Biochemist: Charged and polar groups must give up water to join an interface, and this mostly helical site mixes them with tyrosine rings and small hydrophobic patches. How does a binder make that exchange worthwhile? The target is the bacterial TrpR-like protein YerC/YecD, and the binder is a 91-residue miniprotein.

Target: MNQKLKDEATDRLFEAILSLRSVDEAYAFFEDLCTVAELKSMAQRLHVAIMLRQGSTYTDICQTTGVSTATISRVNRSLEYGADGYKLALERLQSGGHIQLAGHTGKDPLTNENH

Starting binder: SNPWALSPAEEAKLKEYMAFLKENPEYGGDLMELLMDLMEDYMEDLEEAEEEEDPEEAKEAVARKQKEMLMDTLKTFFAKARELVEAKKQQ

Structure prediction before any mutation:
């Protein structure tokens, strides 16, 4: 965890995010909080992360999303060396049926399950 | 002991990357952006290391991790760029 991000205001932001109950509520909150460009940039980075975990080639990612080589490399770096935030979120999206990750079910560690 | 010391294999890879950029200069701007992001992360990690019980040991560990991340990031960037160049040749 990045110690420079840790403070009361940042904790409060994450508590507000965790209080959201639906995609509709998330749209409302993030439309108030962010510019359209900021939100689209975040969504684009998540899309790249999903495609990387699905095993897509860099060419396919570029054609589908329009991102630069720098963006793909940043997202890949976060997947490899980050705080595991992408990995956690993608596993939960897959478990919820929102995405399907390529061929990893036989080799993936146990999904994050509380059951 | 020098966390930035390069092996012969690492030197050879850096030479390959530089040669690629000379032949494909359009990737230079993207690479510069990526390296600036890595430098910002490195400087933040060094600041955190000053707060440790043994700051010099912590800084050395940060530098070693940073070098590994840099080499892997370069590998990913150039693998991506090489893939795109090859795709253009196949069109």
């Amino acid at each position: 965890m990045n110690q420079k991000l840790k403070d009361e205001a940042t904790d409060r932001l994450f508590e507000a995010i965790l209080s959201l109950r639906s995609v509709d509520e998330a749209y409302a909150f993030f439309e108030d909080l962010c510019t359209v460009a900021e939100l689209k940039s975040m969504a684009q980075r998540l899309h790249v992360a999903i495609m990387l975990r699905q095993g897509s080639t860099y060419t396919d990612i570029c054609q589908t999303t329009g991102v630069s080589t720098a963006t793909i490399s940043r997202v890949n770096r976060s997947l490899e060396y980050g705080a595991d935030g992408y990995k956690l979120a993608l596993e939960r999206l897959q478990s919820g049926g929102h995405i399907q990750l390529a061929g990893h079910t036989g080799k993936d560690p146990l999904t994050n399950e509380n059951h | 002991s020098n966390p930035w010391a390069l092996s012969p294999a690492e030197e050879a890879k850096l030479k390959e990357y530089m040669a690629f950029l000379k032949e494909n200069p359009e990737y230079g701007g993207d690479l510069m952006e990526l390296l600036m992001d890595l430098m910002e992360d490195y400087m933040e990690d060094l600041e955190e290391a000053e707060e440790e019980e043994d700051p010099e040991e912590a800084k050395e560990a940060v530098a070693r991790k940073q070098k590994e991340m840099l080499m892997d990031t370069l590998k990913t960037f150039f693998a991506k760029a090489r893939e795109l160049v090859e795709a253009k040749k196949q069109q």

Structural biologist: The structures here are all predictions, and each verdict on binding comes from scoring their interfaces, not from measurement. Every trial mutates the current lead, meaning the best binder so far, and is judged against it. The starting design has no reliable placement on the target, so its residues have no assignable contacts.

Biochemist: Trial 1 is D30Y, in the binder's second helix. What does an aromatic ring do in place of the acid?

Structural biologist: It is disfavored by the calculation. The binder's position remains uncertain, so no contact explains why.

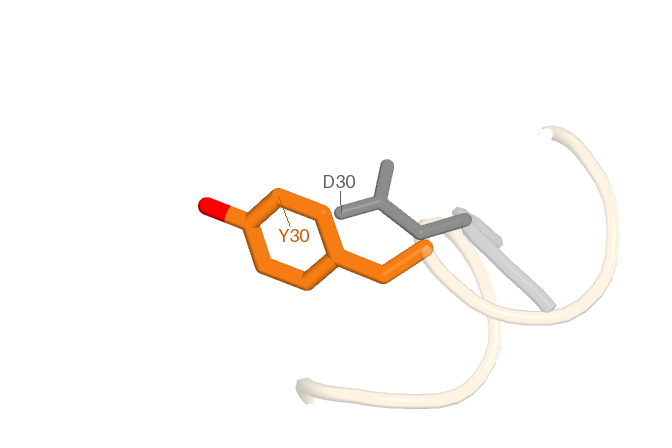
D30Y with the old binder laid onto the new pose and no target residue near enough to draw; close-ups show old side chains in gray, new ones in orange and target residues in blue. Throughout, dashed lines are the polar contacts of just the one model drawn; the text goes by what most predictions agree on, which may be fewer bonds.

Biochemist: Trial 2, L34A/K80I, shrinks a leucine in helix 2 and replaces a lysine in helix 3 with a branched hydrocarbon.

Structural biologist: The pair is inferior by the score. With no trustworthy complex, I cannot separate the two effects.

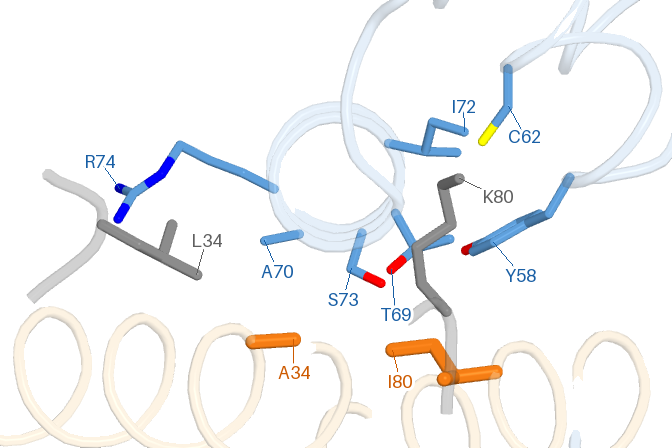
L34A/K80I, with target residues including Tyr58, Thr69, Ser73 and Arg74.

Biochemist: And trial 3, L34Y/F77L? Helix 2 gains a ring while helix 3 loses one.

Structural biologist: That is predicted to impair binding, and the placement is still unresolved.

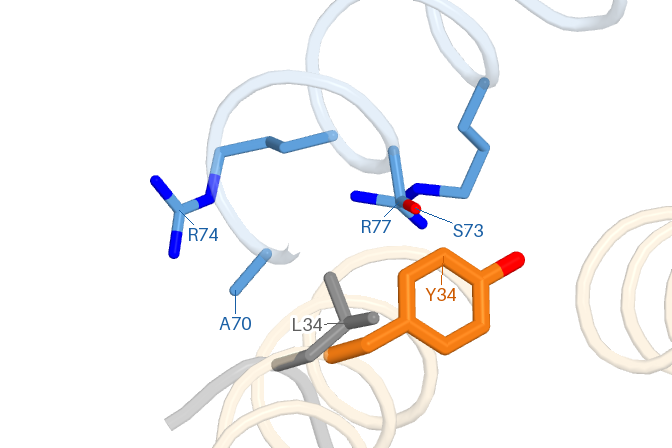
L34Y, with target Ala70, Ser73, Arg74 and Arg77.

Biochemist: Trial 4 tries L34H/D37Q, making one helix 2 position polar and removing the charge from another.

Structural biologist: The calculation disfavors it. Both new side chains can form hydrogen bonds, but no dependable pose shows them finding partners.

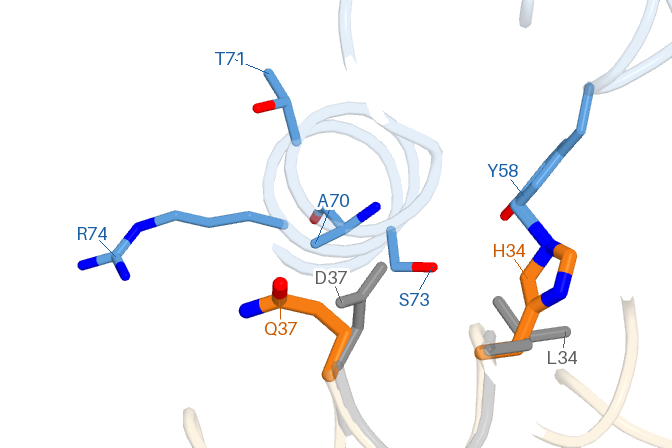
L34H/D37Q with the old binder laid onto the new pose, beside target residues including Ala70, Ser73 and Arg74.

Biochemist: What about trial 5, N2S/K80V, which alters the loop at the binder's N terminus and puts valine in helix 3?

Structural biologist: It is inferior to the starting design by the score, again without a credible docking to interpret.

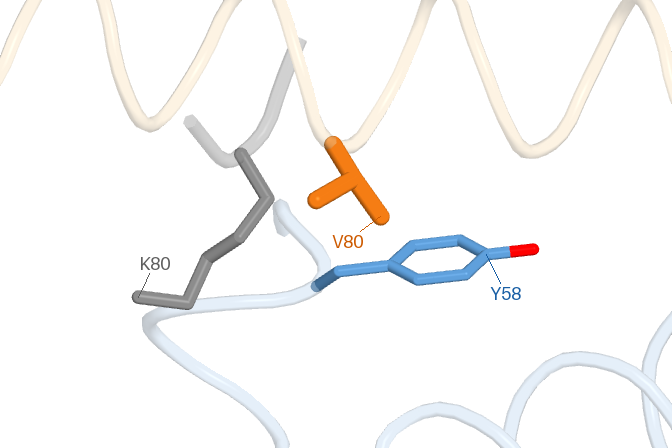
K80V with the old binder laid onto the new pose, beside target Tyr58.

Biochemist: Trial 6 is T76V/K80A, removing a hydroxyl and a positive charge one turn apart on helix 3.

Structural biologist: Binding is predicted to weaken. The pose stays uncertain, so making this stretch less polar is apparently not enough.

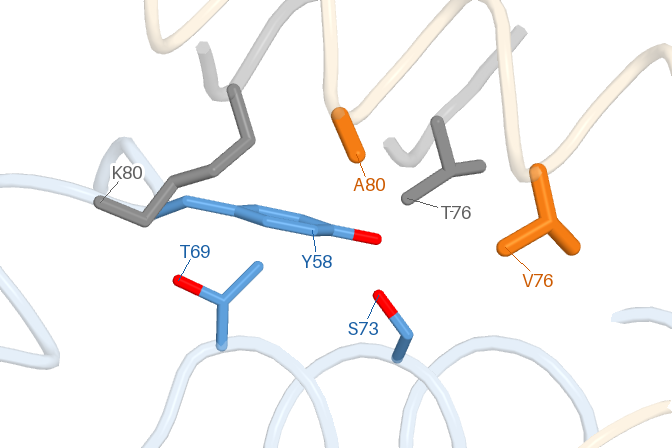
T76V/K80A with the old binder laid onto the new pose, beside target Tyr58, Thr69 and Ser73.

Biochemist: In trial 7, D30Q/F77P, an acid becomes an amide and a phenylalanine becomes proline.

Structural biologist: This is predicted to be damaging. Proline tends to disrupt helices, but without a settled complex that explanation is a guess.

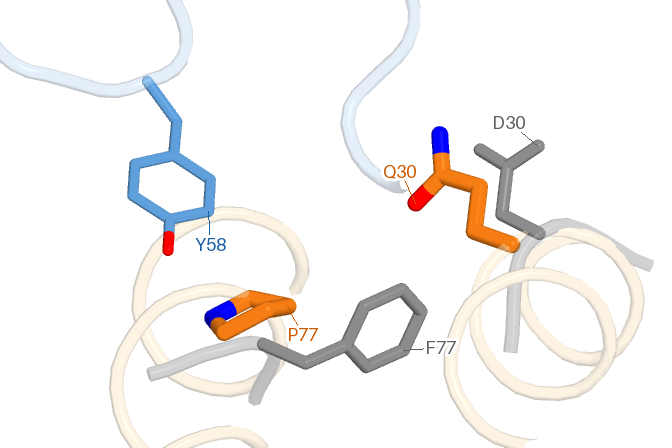
D30Q/F77P with the old binder laid onto the new pose, beside target Tyr58.

Biochemist: Trial 8, K75A/K80V, replaces two lysines on helix 3 with small nonpolar residues. How does it fare?

Structural biologist: It is far superior by the score and becomes the current lead, with a confident pose. Binder Val80 rests against target Tyr58, Thr69 and Ile72, a patch that plausibly suits a compact hydrocarbon better than a long, charged lysine. Binder Ala75 makes no lasting target contact. Yet K80V was also in trial 5, so I credit the combination. Removing both charges might ease the approach to a site bearing arginines.

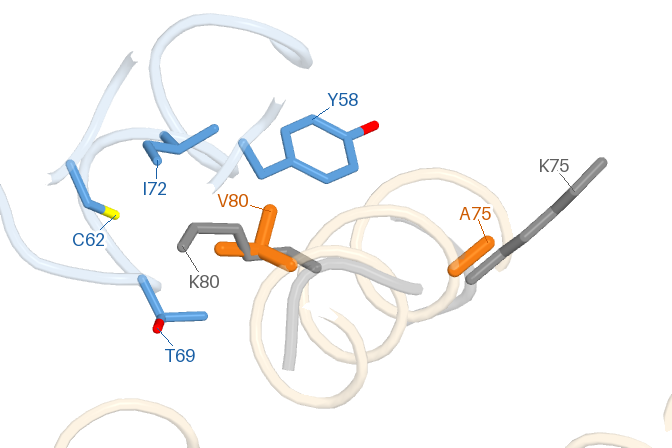
K75A/K80V, with target Tyr58, Cys62, Thr69 and Ile72.

Biochemist: Trial 9 is D41T/T73D. What are those residues touching in the current lead?

Structural biologist: Binder Asp41, in helix 2, forms salt bridges with target Lys4 and Arg77. Binder Thr73, in helix 3, makes a backbone hydrogen bond to target Ser73. The double mutation is predicted to weaken binding and is dropped. The new Asp73 packs against target Arg77 and pairs with its charge, but Thr41 has no stable partner. Elsewhere, binder Glu33 replaces Asp30 against target Ala70, while binder Leu34 and Glu44 lose target Arg74 and Lys4, respectively. The new salt bridge probably cannot repay those losses.

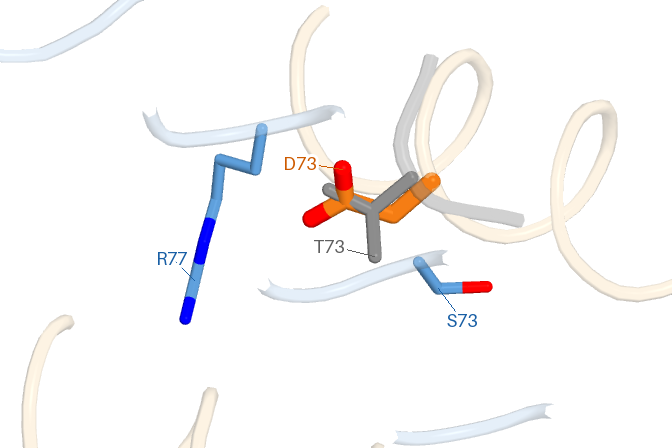
T73D, with target Ser73 and Arg77.

Biochemist: Trial 10 is D30E/E68K. Binder Asp30 lies against target Ala70, and binder Glu68, in helix 3, against target Tyr81.

Structural biologist: The pair is predicted to improve binding, and both mutations carry forward. Binder Glu30 hydrogen-bonds to the backbone of target Thr69 and Ala70, perhaps because its extra methylene provides the reach. Binder Lys68 still leans on target Tyr81. Although the visible change is at position 30, neither mutation is tested alone.

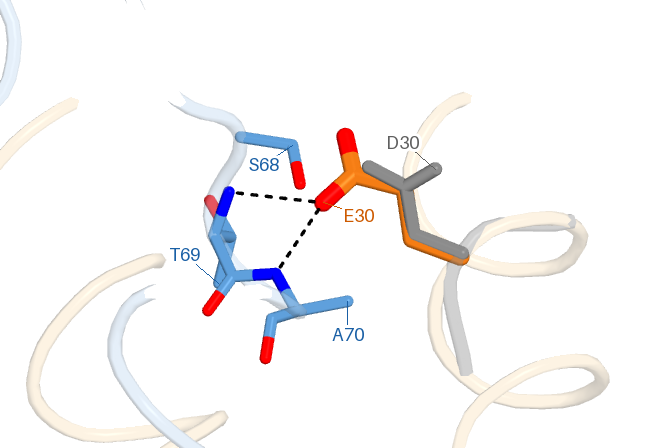
D30E, with target Ser68, Thr69 and Ala70.

Biochemist: What does trial 11, F77Q/E83Y, replace?

Structural biologist: Binder Phe77 covers target Thr69, Ala70 and Ser73. Further along helix 3, Glu83 packs against target Tyr58 and hydrogen-bonds to Thr59 and to the backbone of both. Mutating them is predicted to be severely damaging, and the pose becomes unreliable. Glutamine lacks the ring's broad nonpolar face, and tyrosine cannot mimic a carboxylate's hydrogen bonding. Either loss could be responsible.

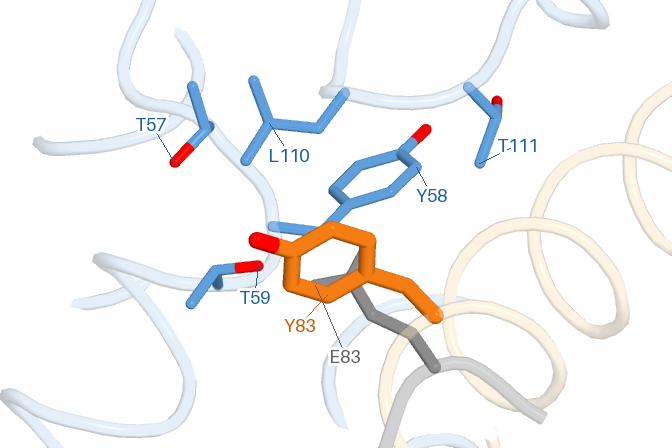
E83Y, with target residues including Thr57, Tyr58 and Thr59.

Biochemist: Trial 12 is E30Q/F77V, changing the glutamate that bonds to the target backbone and the ring over target Thr69, Ala70 and Ser73.

Structural biologist: The calculation strongly disfavors it, and no convincing placement survives. Valine is hydrophobic but may be too small to cover that surface, though the lost charge at position 30 could also matter.

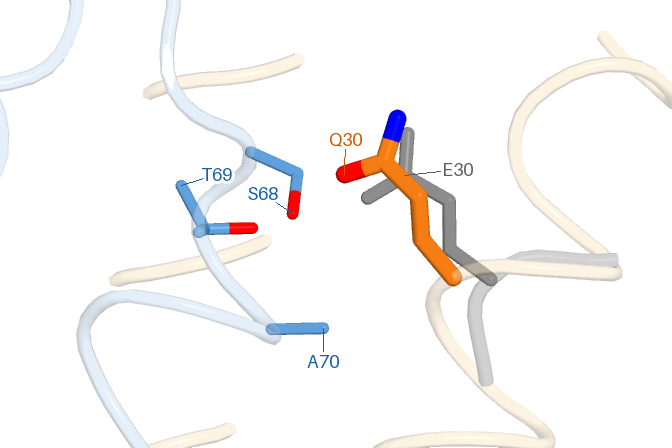
E30Q, with target Ser68, Thr69 and Ala70.

Biochemist: In trial 13, V80Y/L84S, both sites are on helix 3. Binder Val80 touches target Tyr58, Thr69 and Ile72, while binder Leu84 touches target Thr59 and Cys62.

Structural biologist: It is inferior by the score, so the current lead stays. Binder Tyr80 keeps target Tyr58 and Thr69 but misses Ile72, and Ser84 holds no steady contact. Binder Glu30 trades its bonds to the target backbone for another hydrogen bond to Thr69. Binder Glu33 and Leu34 gain packing, while Tyr27 leaves target Thr69. I suspect the large ring shifts the fit while serine gives up useful hydrophobic contact.

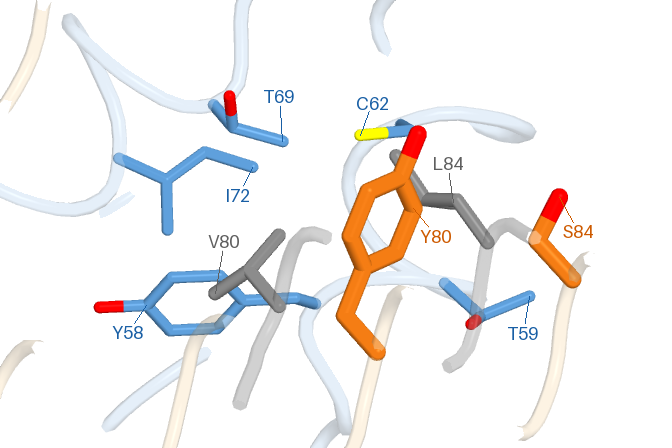
V80Y/L84S, with target Tyr58, Thr59, Cys62, Thr69 and Ile72.

Biochemist: Trial 14 is V80A alone, trimming the valine that sits against target Tyr58, Thr69 and Ile72.

Structural biologist: That is predicted to strengthen binding, and it becomes the current lead. Binder Ala80 retains target Tyr58 and Thr69 but not Ile72. Binder Thr76 now reaches target Tyr58, while binder Tyr27 loses Thr69. Alanine favors helices and may let this one settle closer. Context evidently matters, since alanine here did not rescue trial 6.

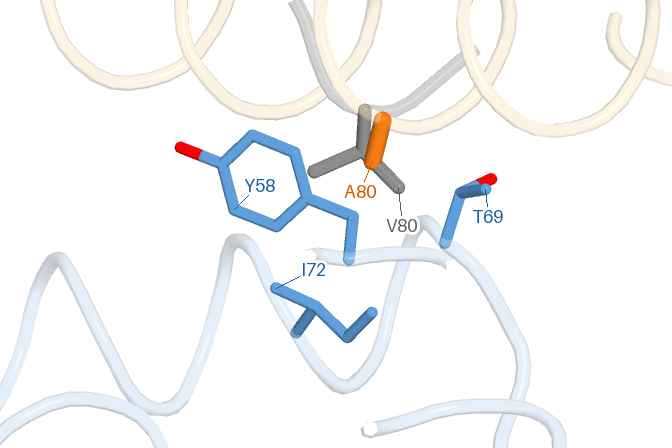
V80A, with target Tyr58, Thr69 and Ile72.

Biochemist: Trial 15 tests E30Q by itself. In the current lead, binder Glu30 only grazes target Ser68, Thr69 and Ala70.

Structural biologist: It is predicted to be tolerated, with essentially no change, and Glu30 stays. Binder Gln30 hydrogen-bonds to target Thr69 and the backbone of Thr69 and Ala70, and packs against Ala70, without an evident gain. The charge seems dispensable here. That points toward F77V as the problem in trial 12, although that binder still had Val80.

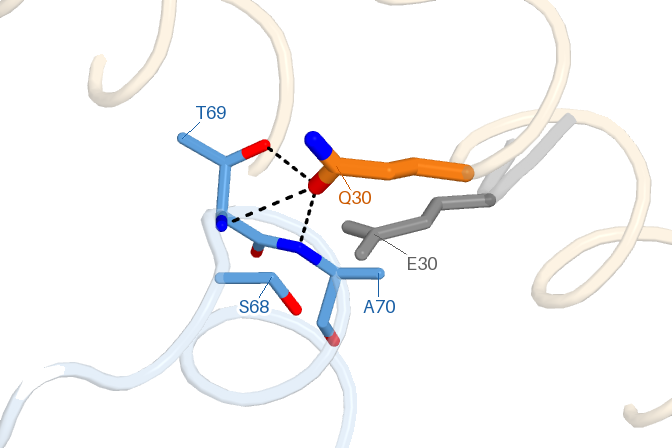
E30Q, with target Ser68, Thr69 and Ala70.

Biochemist: Trial 16 is F77M/A80Q. Binder Phe77 now contacts target Thr69 and Ala70, and binder Ala80 contacts target Tyr58 and Thr69.

Structural biologist: Together they are predicted to impair binding greatly, and confidence in the pose is lost. Flexible methionine may substitute poorly for a flat ring, and glutamine may crowd a spot that suits alanine. The trial cannot distinguish those explanations.

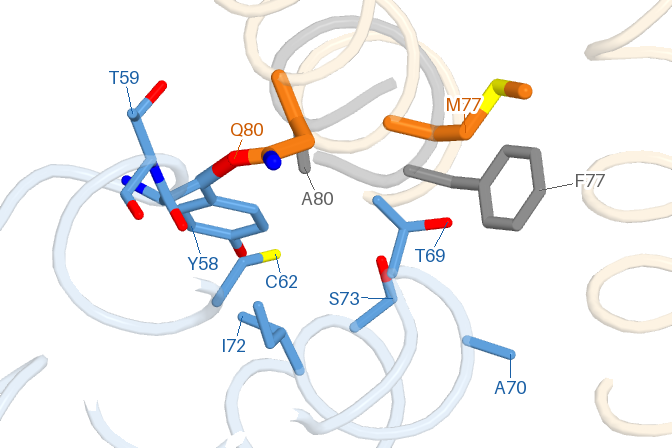
F77M/A80Q, with target residues including Tyr58, Thr69, Ala70 and Ile72.

Biochemist: Trial 17 is D72F/T73D. Binder Asp72, in helix 3, touches and hydrogen-bonds to target Tyr81, and binder Thr73 has its backbone hydrogen bond to target Ser73.

Structural biologist: This is predicted to be advantageous, and both mutations are kept. Binder Phe72 spreads across target Asn76, Arg77, Glu80 and Tyr81. Asp73 preserves the backbone bond and adds packing and a salt bridge with target Arg77, which binder Asp41 also engages. Binder Leu38 loses that arginine, while binder Glu30 and Thr76 gain contact with target Ser68 and Ile72, respectively. Unlike trial 9, the acid at 73 supplements Asp41. Broader packing and charge pairing could both contribute, but neither is isolated.

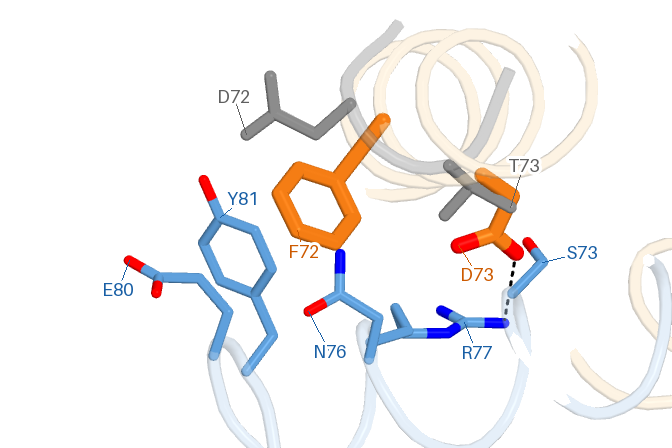
D72F/T73D, with target Ser73, Asn76, Arg77, Glu80 and Tyr81.

Biochemist: Which design comes out best overall?

Structural biologist: The one from trial 17, carrying D30E/E68K/D72F/T73D/K75A/K80A. It is far superior to the start by the score, and its predicted interface is confident.

Final binder: SNPWALSPAEEAKLKEYMAFLKENPEYGGELMELLMDLMEDYMEDLEEAEEEEDPEEAKEAVARKQKKMLMFDLATFFAAARELVEAKKQQ

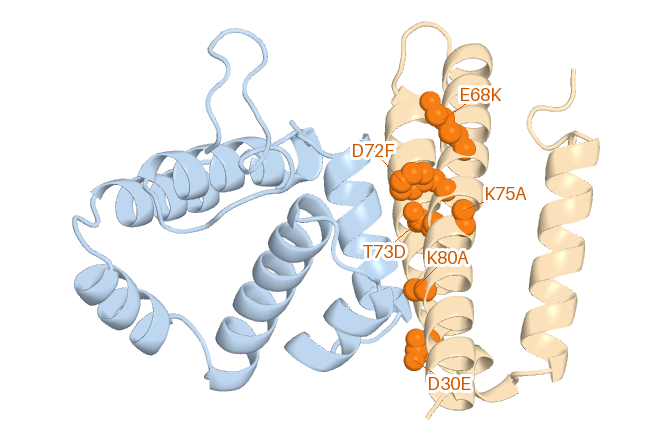
The whole final complex, with the target in pale blue, the binder in pale orange and side chains that differ from the start as orange spheres.

Biochemist: So what does this target want from a binder?

Structural biologist: The predictions favor nonpolar packing along helix 3, supported by acids facing the target's arginines. Binder Phe72, Met69 and Lys68 meet target Tyr81, Phe77 covers target Thr69 and Ala70, and Leu84 meets target Thr59 and Cys62. Position 80 does best with a small side chain, with alanine preferred to valine, beside Thr76, which packs against target Tyr58 and Ile72 and hydrogen-bonds to Asn76.

For polar contacts, they favor binder Asp41 and Asp73 at target Arg77, binder Asp37 at target Arg74, and binder Glu83 at the backbone of target Tyr58 and Thr59. On helix 2, Leu34 rests against target Ser73, and position 30 accepts glutamate or glutamine beside target Thr69.

They argue against replacing Phe77, putting bulky residues at 80, keeping both original lysines at 75 and 80, or giving up Asp41, Glu83 or Leu84. Most of those warnings come from paired mutations, so the share belonging to each residue remains uncertain.